# Designing a minibinder against a PC4/YdbC family protein

The target is a bacterial single-stranded DNA-binding protein of the PC4/YdbC family. The binding site spans several of its strands, their adjoining loops and its N-terminal segment.

Target sequence: MAKDFEYEILEQLGEFSNNGRGMVKEVNVISWNGADGKVDIRNWKEDHSRMGKGISLTHAEARKLRDLLNDIDLGSDDESSEDEEI

Starting design, an 87-residue helical minibinder: SDKEKIRILLRKASSLVQRIANDPEYENPFDDMQTIIDYLKQAKELAPDSELIRSYLEQAKKLGFGYIQNPNDEDIVIIYELIESLL

The predicted pose of the binder on its target:
């Protein structure tokens, strides 16, 4: 059957959560049906064989999300800040 | 009969839409939405003169594409209702 939906991961920005059951939350840039890339946050199988649910963001939406998140005090990881080096 | 084959295809599509919609951690909406569209395409081939099936296939394609990018309750309900109305 001819596919109606296609995607291409143009850039892998990184994973930020792994549920220990083979799914990871990732940030990527994805082209949907050949369109210009959009920022994308979603669950994936670790080998990318399965695309889960998530959210696709325009660049403007991603910029606003970045700014909103920067306004939240998220604290430090358990590893403490003295483990960070310049 | 072609009518019965169409009904089977529509029931498969409807059932799959329900699974995608009702599980917030559903693991494969991209491929399964394509499968839903493929069932509707097969129904269209069995009733090529049906303007209703053709129209609803095109609507389901647009809404499905939007849903896999940004899941939302409004669009998935519309897709479900389009399919159910053909049964």
């Amino acid at each position: 059957m001819a596919k109606d939906f296609e995607y291409e991961i143009l850039e892998q920005l990184g994973e930020f959560s792994n549920n220990g059951r083979g799914m990871v939350k990732e940030v990527n840039v994805i082209s949907w049906n050949g369109a210009d890339g959009k920022v994308d946050i979603r669950n994936w199988k670790e080998d990318h064989s399965r695309m889960g649910k998530g959210i696709s963001l325009t660049h403007a939406e991603a910029r606003k999300l970045r700014d909103l998140l920067n306004d939240i005090d998220l604290g430090s990881d358990d590893e403490s800040s003295e483990d960070e080096e310049i | 009969s072609d009518k019965e084959k169409i009904r089977i295809l529509l029931r498969k599509a409807s059932s799959l839409v329900q699974r995608i919609a009702n599980d917030p951690e559903y693991e494969n909406p991209f491929d399964d939405m394509q499968t839903i569209i493929d069932y509707l395409k097969q129904a269209k081939e069995l009733a090529p003169d049906s303007e209703l099936i053709r129209s609803y296939l095109e609507q389901a394609k647009k809404l499905g594409f939007g849903y896999i990018q940004n899941p939302n309750d409004e669009d998935i309900v519309i897709i479900y209702e389009l399919i159910e109305s053909l049964l």

All structures and binding outcomes here are computed predictions, not experimental measurements.

At the start, the binder's second and third helices meet an aromatic patch formed by target F5, Y7 and W32, while its loops reach target R50, K53 and S56. Each variant is compared with the template, the best design up to that point. Substitutions always refer to the binder.

## E27->T + S50->D

Is the effect of E27->T + S50->D on predicted affinity positive, negative, or null?

Result: Positive, and this variant becomes the template. In a binder loop, E27 rests against target M23 and forms a salt bridge with target R50. The short, neutral threonine only grazes target R50 through K53, and binder D23 loses its backbone hydrogen bond to K53. Binder position 50, in another loop, has no lasting contact as serine or aspartate. The contacts do not explain the gain.

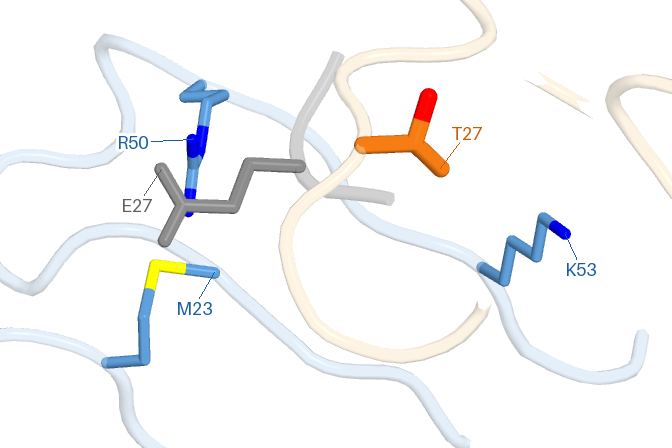
E27->T near target M23, R50 and K53, with the old side chain in gray, the new one in orange and target residues in blue. Dashes in these pictures mark polar contacts in a single prediction; a bond that most other predictions lack is treated as absent in the text.

## E25->N + Q34->L

Would the E25->N + Q34->L variant be preferred over the template for engaging the target?

Result: No, the template is predicted to bind better. Q34, in helix 2, lies against target F5 and hydrogen bonds to its backbone. Leucine keeps only the packing, and an oily side chain may suit this exposed backbone less well than an amide. The loop residue E25 also gives up its faint contacts, and the hydrogen bond from binder I20 to target K53 disappears, so the cause is uncertain.

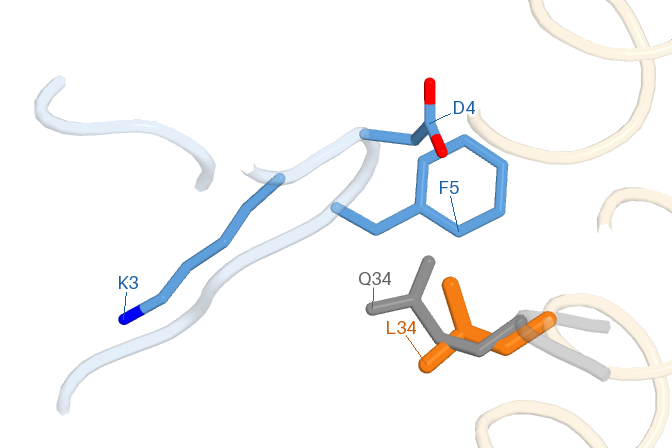
Q34->L beside target K3, D4 and F5.

## F65->A + N70->D

What consequence does F65->A + N70->D have for the modelled binding?

Result: It becomes much weaker. From helix 3, F65 covers target F5, W32 and N33, whereas alanine reaches only F5. In the following loop, D70 keeps the hydrogen bond that N70 makes to the target's S56 backbone but no longer packs there. Removing hydrophobic bulk from the aromatic patch is a likely cost, though both substitutions may contribute.

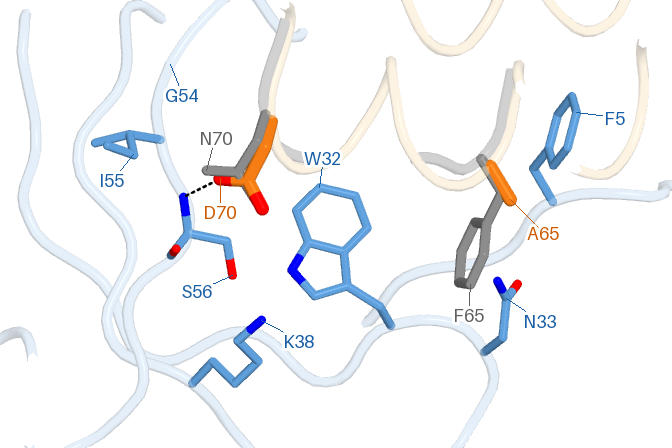
F65->A and N70->D with target residues including F5, W32, N33 and S56.

## F30->M + I37->K

Does F30->M + I37->K give a better, worse, or equivalent predicted binder?

Result: A far worse one, with no reliable placement on the target. In the template, both helix 2 residues press on target F5, and F30 also reaches E6, Y7, W32 and M51. Methionine remains hydrophobic, but lysine brings a charge to a nonpolar contact. That makes I37->K the likelier culprit, without proving it.

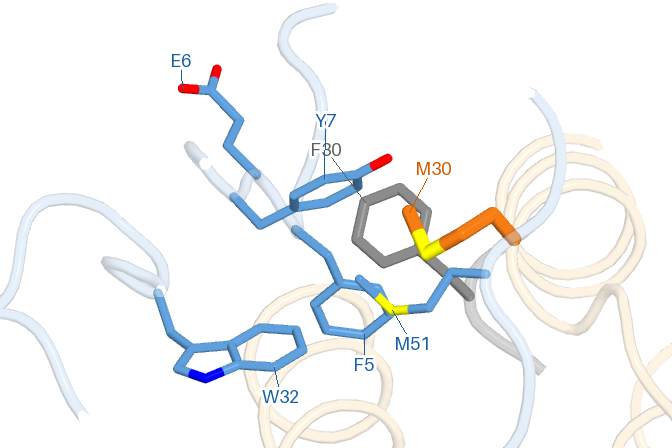
F30->M laid onto the template's pose, near target F5, Y7, W32 and M51.

## N28->I + F65->D

Is N28->I + F65->D a predicted gain, loss, or wash?

Result: A large loss, and the binding geometry becomes uncertain. The template's loop residue N28 leans on target R50, while F65 sits on the aromatic patch. Aspartate is short and costly to strip of water, so it probably fits poorly against target F5 and W32. The effect of isoleucine at 28 cannot be separated from this.

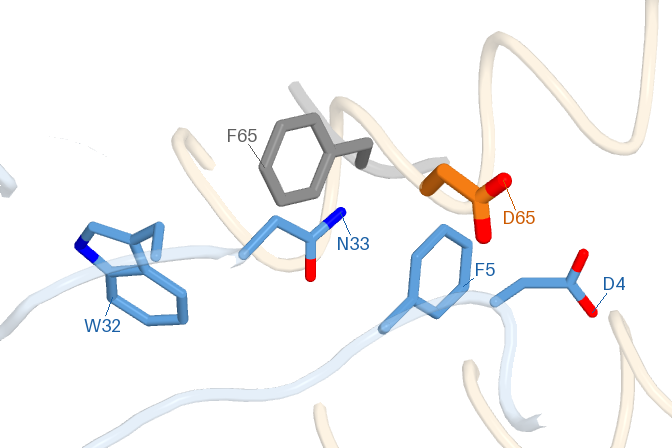
F65->D laid onto the template's pose, near target D4, F5, W32 and N33.

## Y26->F + Q34->T

Is the expected effect of Y26->F + Q34->T on affinity positive, negative, or null?

Result: Negative. The loop residue Y26 hydrogen bonds to target N19 and R21, touches M23, and bonds to R50 through its backbone. Phenylalanine, lacking the hydroxyl, holds none of these contacts. Threonine at 34 only brushes target F5 and loses the bond to its backbone. Either loss could account for the decline.

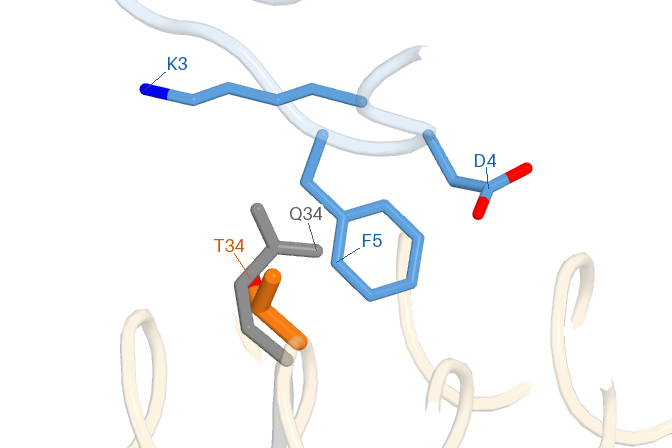
Q34->T beside target K3, D4 and F5.

## D31->S + I37->V

Would D31->S + I37->V be preferred over the template?

Result: No, the template has the stronger predicted binding. In helix 2, serine drops the faint contact between D31 and target S49. Valine at 37 still meets target F5 and also touches D4. Its smaller size may make for a looser fit, but the contacts offer no clear explanation.

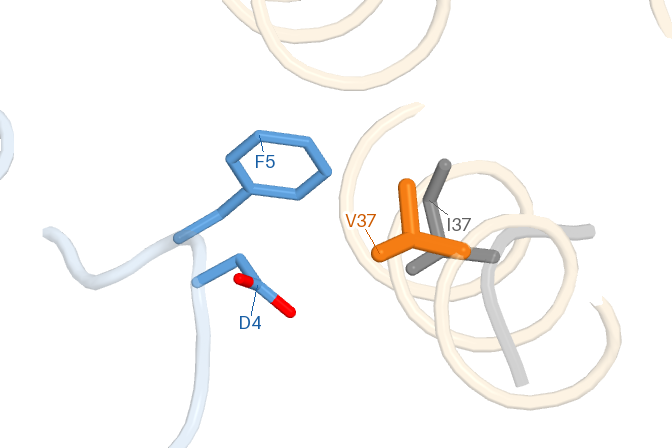
I37->V beside target D4 and F5.

## P29->L + Q34->N

What does P29->L + Q34->N do to predicted binding?

Result: Binding becomes stronger, and this variant is the new template. At the start of helix 2, L29 keeps proline's packing on target G52 and K53 and adds a backbone-to-backbone hydrogen bond with M51. Unlike proline, leucine has a backbone NH to donate, which plausibly helps.

N34 keeps an amide beside target F5, though without glutamine's hydrogen bond, so that bond is evidently dispensable here. Elsewhere, binder D23 regains its bond to target K53, binder Q69 bonds to target K38, and binder D38 no longer sits near the like-charged target D4. Neither substitution can take sole credit.

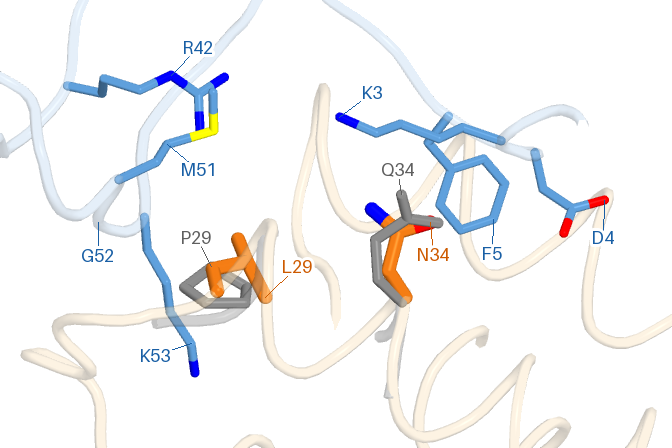
P29->L and Q34->N with target residues including F5, M51, G52 and K53.

## T27->E + P71->L

Is T27->E + P71->L expected to be a better, worse, or equivalent binder?

Result: Worse. In this template, position 27 contacts target M23 as either threonine or glutamate. In the loop after helix 3, L71 retains proline's contact with target K53 and adds G54. Binder F30 gains a contact with target W32, but Q69 loses its bond to target K38. Proline may help by holding this loop in shape.

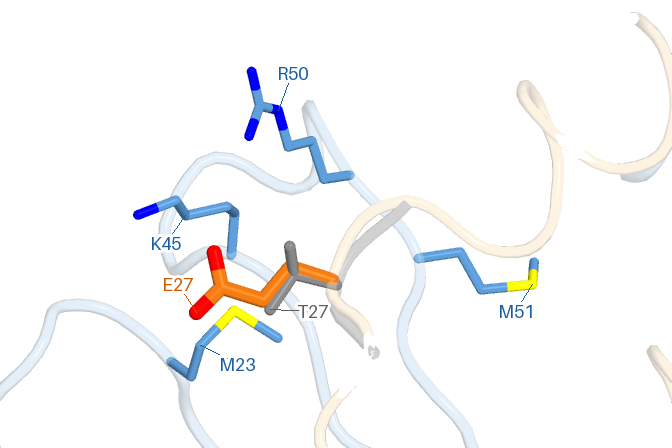
T27->E near target M23, K45, R50 and M51.

## F30->E + F65->I

Does the prediction make F30->E + F65->I a gain, a loss, or a wash?

Result: A heavy loss, leaving no dependable model of the complex. Both phenylalanines contact target F5, with F30 extending to Y7 and M51 and F65 to W32. Glutamate probably pays a high price for burying its charge there. Isoleucine is hydrophobic, but its branched shape could also be a poor fit.

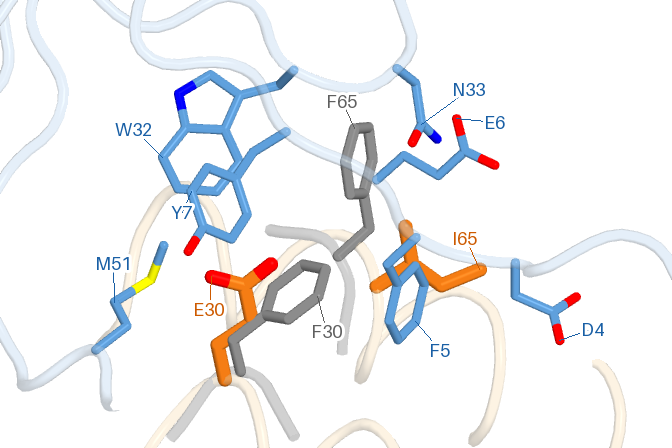
F30->E and F65->I laid onto the template's pose, near target F5, Y7, W32 and M51.

## T27->E + F30->L

Is the effect of T27->E + F30->L on computed affinity positive, negative, or null?

Result: Positive, so both substitutions enter the template. L30 keeps the contacts with target F5, Y7 and M51 and gives up E6, suggesting that this position needs no aromatic ring. E27 stays against target M23. Binder N34 gains a hydrogen bond to the target's D4 backbone, while binder K61 stops packing on D4. Since T27->E also appears in a weaker variant, leucine may be the helpful change, but it is not tested alone.

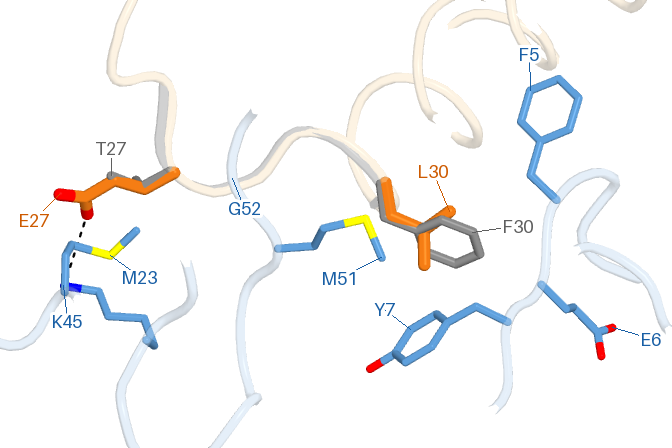
F30->L and T27->E with target residues including F5, Y7, M23 and M51.

## L29->F + Y67->D

Would L29->F + Y67->D be favored over the template for engaging the target?

Result: No, the template is predicted to bind far better, and the variant cannot be placed with confidence. L29 and the helix 3 residue Y67 both pack on target K53, and Y67 also hydrogen bonds to it. Phenylalanine may crowd the space by target G52. Aspartate complements lysine's charge but lacks tyrosine's reach and broad packing surface.

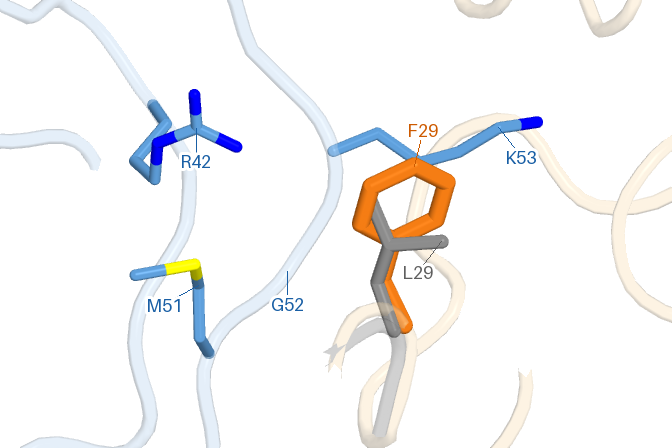
L29->F near target R42, M51, G52 and K53.

## D23->A + P71->L

What consequence does D23->A + P71->L have for predicted binding?

Result: It becomes much weaker. Both loop positions keep their contacts with target K53, since the bond from position 23 uses its backbone, and binder Y26 gains one. However, binder Q69 loses its backbone bond to target R42, and binder N70 lets go of target S56. This is another decline involving P71->L, consistent with proline organizing that loop, although D23->A may share the blame.

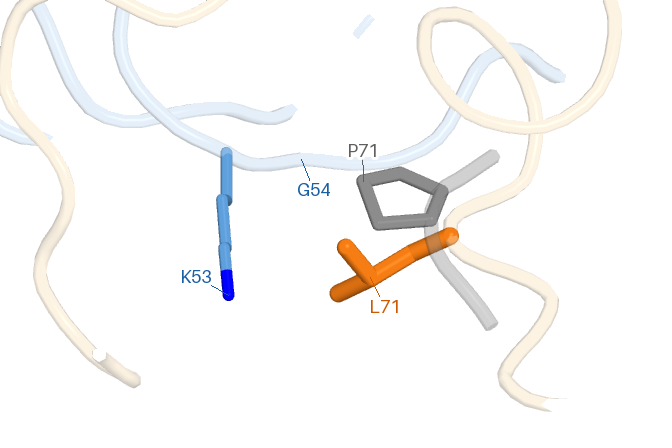
P71->L beside target K53 and G54.

## N28->H + I68->V

Is N28->H + I68->V modelled as a better, worse, or equivalent binder?

Result: About equivalent, so the template stays. Histidine leans on target R50 as asparagine does. In helix 3, the smaller V68 loses target F5 but keeps W32 and the backbone bond to R42. Binder E27 gains a salt bridge to target R50 and a backbone bond with M51, which may offset the lost packing.

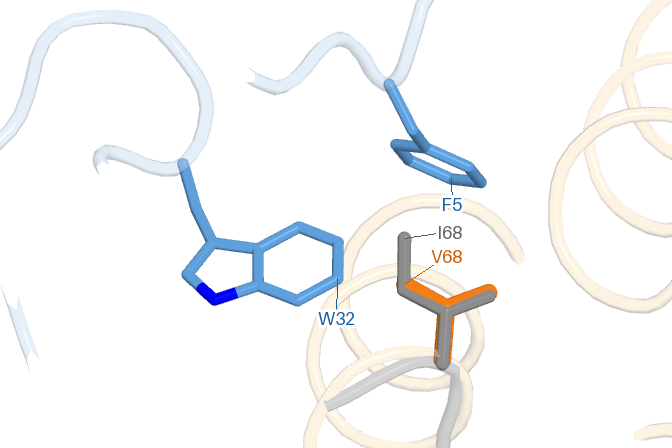
I68->V beside target F5 and W32.

## F65->L + E81->K

Is F65->L + E81->K a gain, a loss, or a wash in the prediction?

Result: A wash, and it is not carried forward. L65 keeps target F5 and N33 but loses W32. Position 81, in helix 4, has no lasting target contact with either charge. A sizeable aliphatic side chain appears able to stand in for the ring at 65.

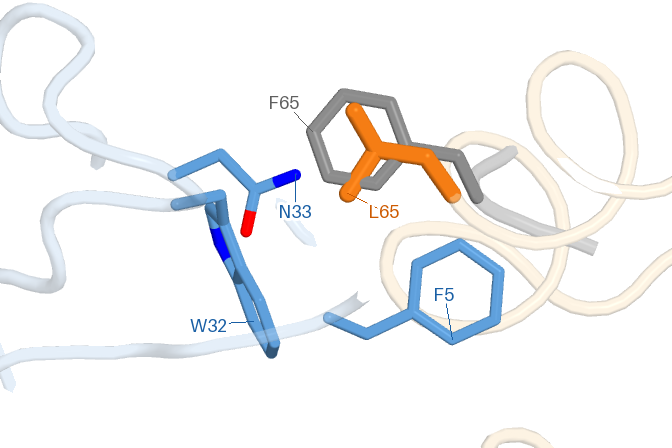
F65->L beside target F5, W32 and N33.

## P24->I + F65->M

Is the effect of P24->I + F65->M on predicted affinity positive, negative, or null?

Result: Essentially null, leaving the template in place. Loop position 24 only skims target K53 either way. M65 holds target F5 and W32 but loses N33, while binder K61 packs on target D4 again. Flexible methionine seems to supply enough hydrophobic cover.

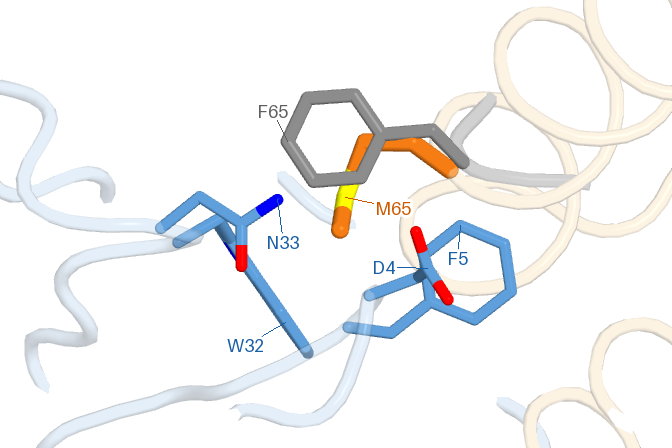
F65->M beside target D4, F5, W32 and N33.

## E45->V + I68->K

Would E45->V + I68->K be preferred over the template?

Result: No, the template is expected to bind far better. Position 45, in helix 2, has no steady contact before or after. K68 keeps isoleucine's contacts with target F5, W32 and R42, but neighboring F65 loses its hold on F5. Lysine probably disturbs the patch by placing a charge among nonpolar groups, though E45->V could affect the binder itself.

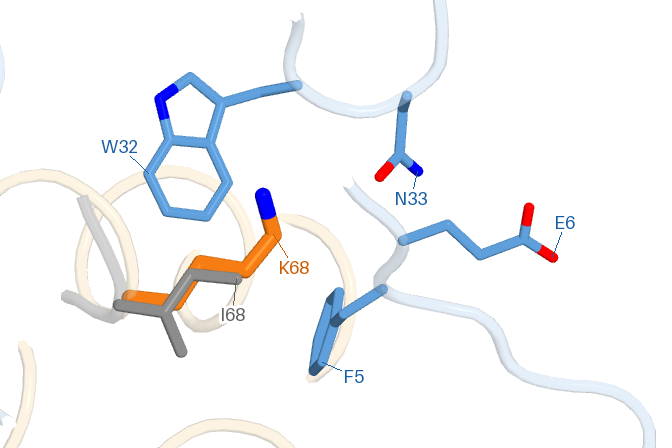
I68->K beside target F5, E6, W32 and N33.

## What this target wants from a binder

The best design is the template established by T27->E + F30->L. Relative to the start it carries P29->L + F30->L + Q34->N + S50->D, with position 27 back to glutamate. It is predicted to bind far better than the starting design, and its modelled interface is confident.

Final sequence: SDKEKIRILLRKASSLVQRIANDPEYENLLDDMNTIIDYLKQAKELAPDDELIRSYLEQAKKLGFGYIQNPNDEDIVIIYELIESLL

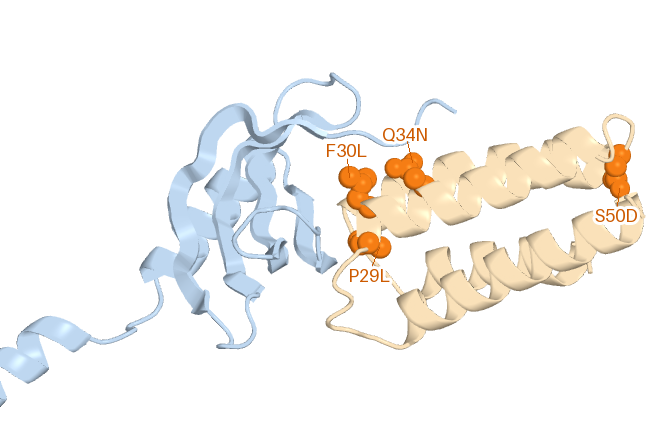
The final complex, with the target in pale blue, the binder in pale orange and side chains that differ from the start as orange spheres.

The predictions favor a hydrophobic cluster around target F5, Y7 and W32, supplied by binder positions 30, 33, 37, 65 and 68. Leucine suits 30, and isoleucine is the safest choice at 37. Position 65 accepts phenylalanine, leucine or methionine, and 68 accepts isoleucine or valine.

Around that cluster, they favor leucine at 29, whose backbone pairs with target M51, and an amide at 34, preferably asparagine, beside the backbone of target D4 and F5. Binder Y67 and P71 flank target K53, while Q69 and N70 hydrogen bond to target K38, R42 and S56. At the rim, binder K41 and K61 pair with target D4, and binder D31 with target K3.

The predictions argue against charges at binder positions 30, 37, 65 or 68, alanine at 65, leucine at 71, and changing 29 and 67 together to phenylalanine and aspartate. Because every variant carries two substitutions, these preferences are inferences rather than isolated effects.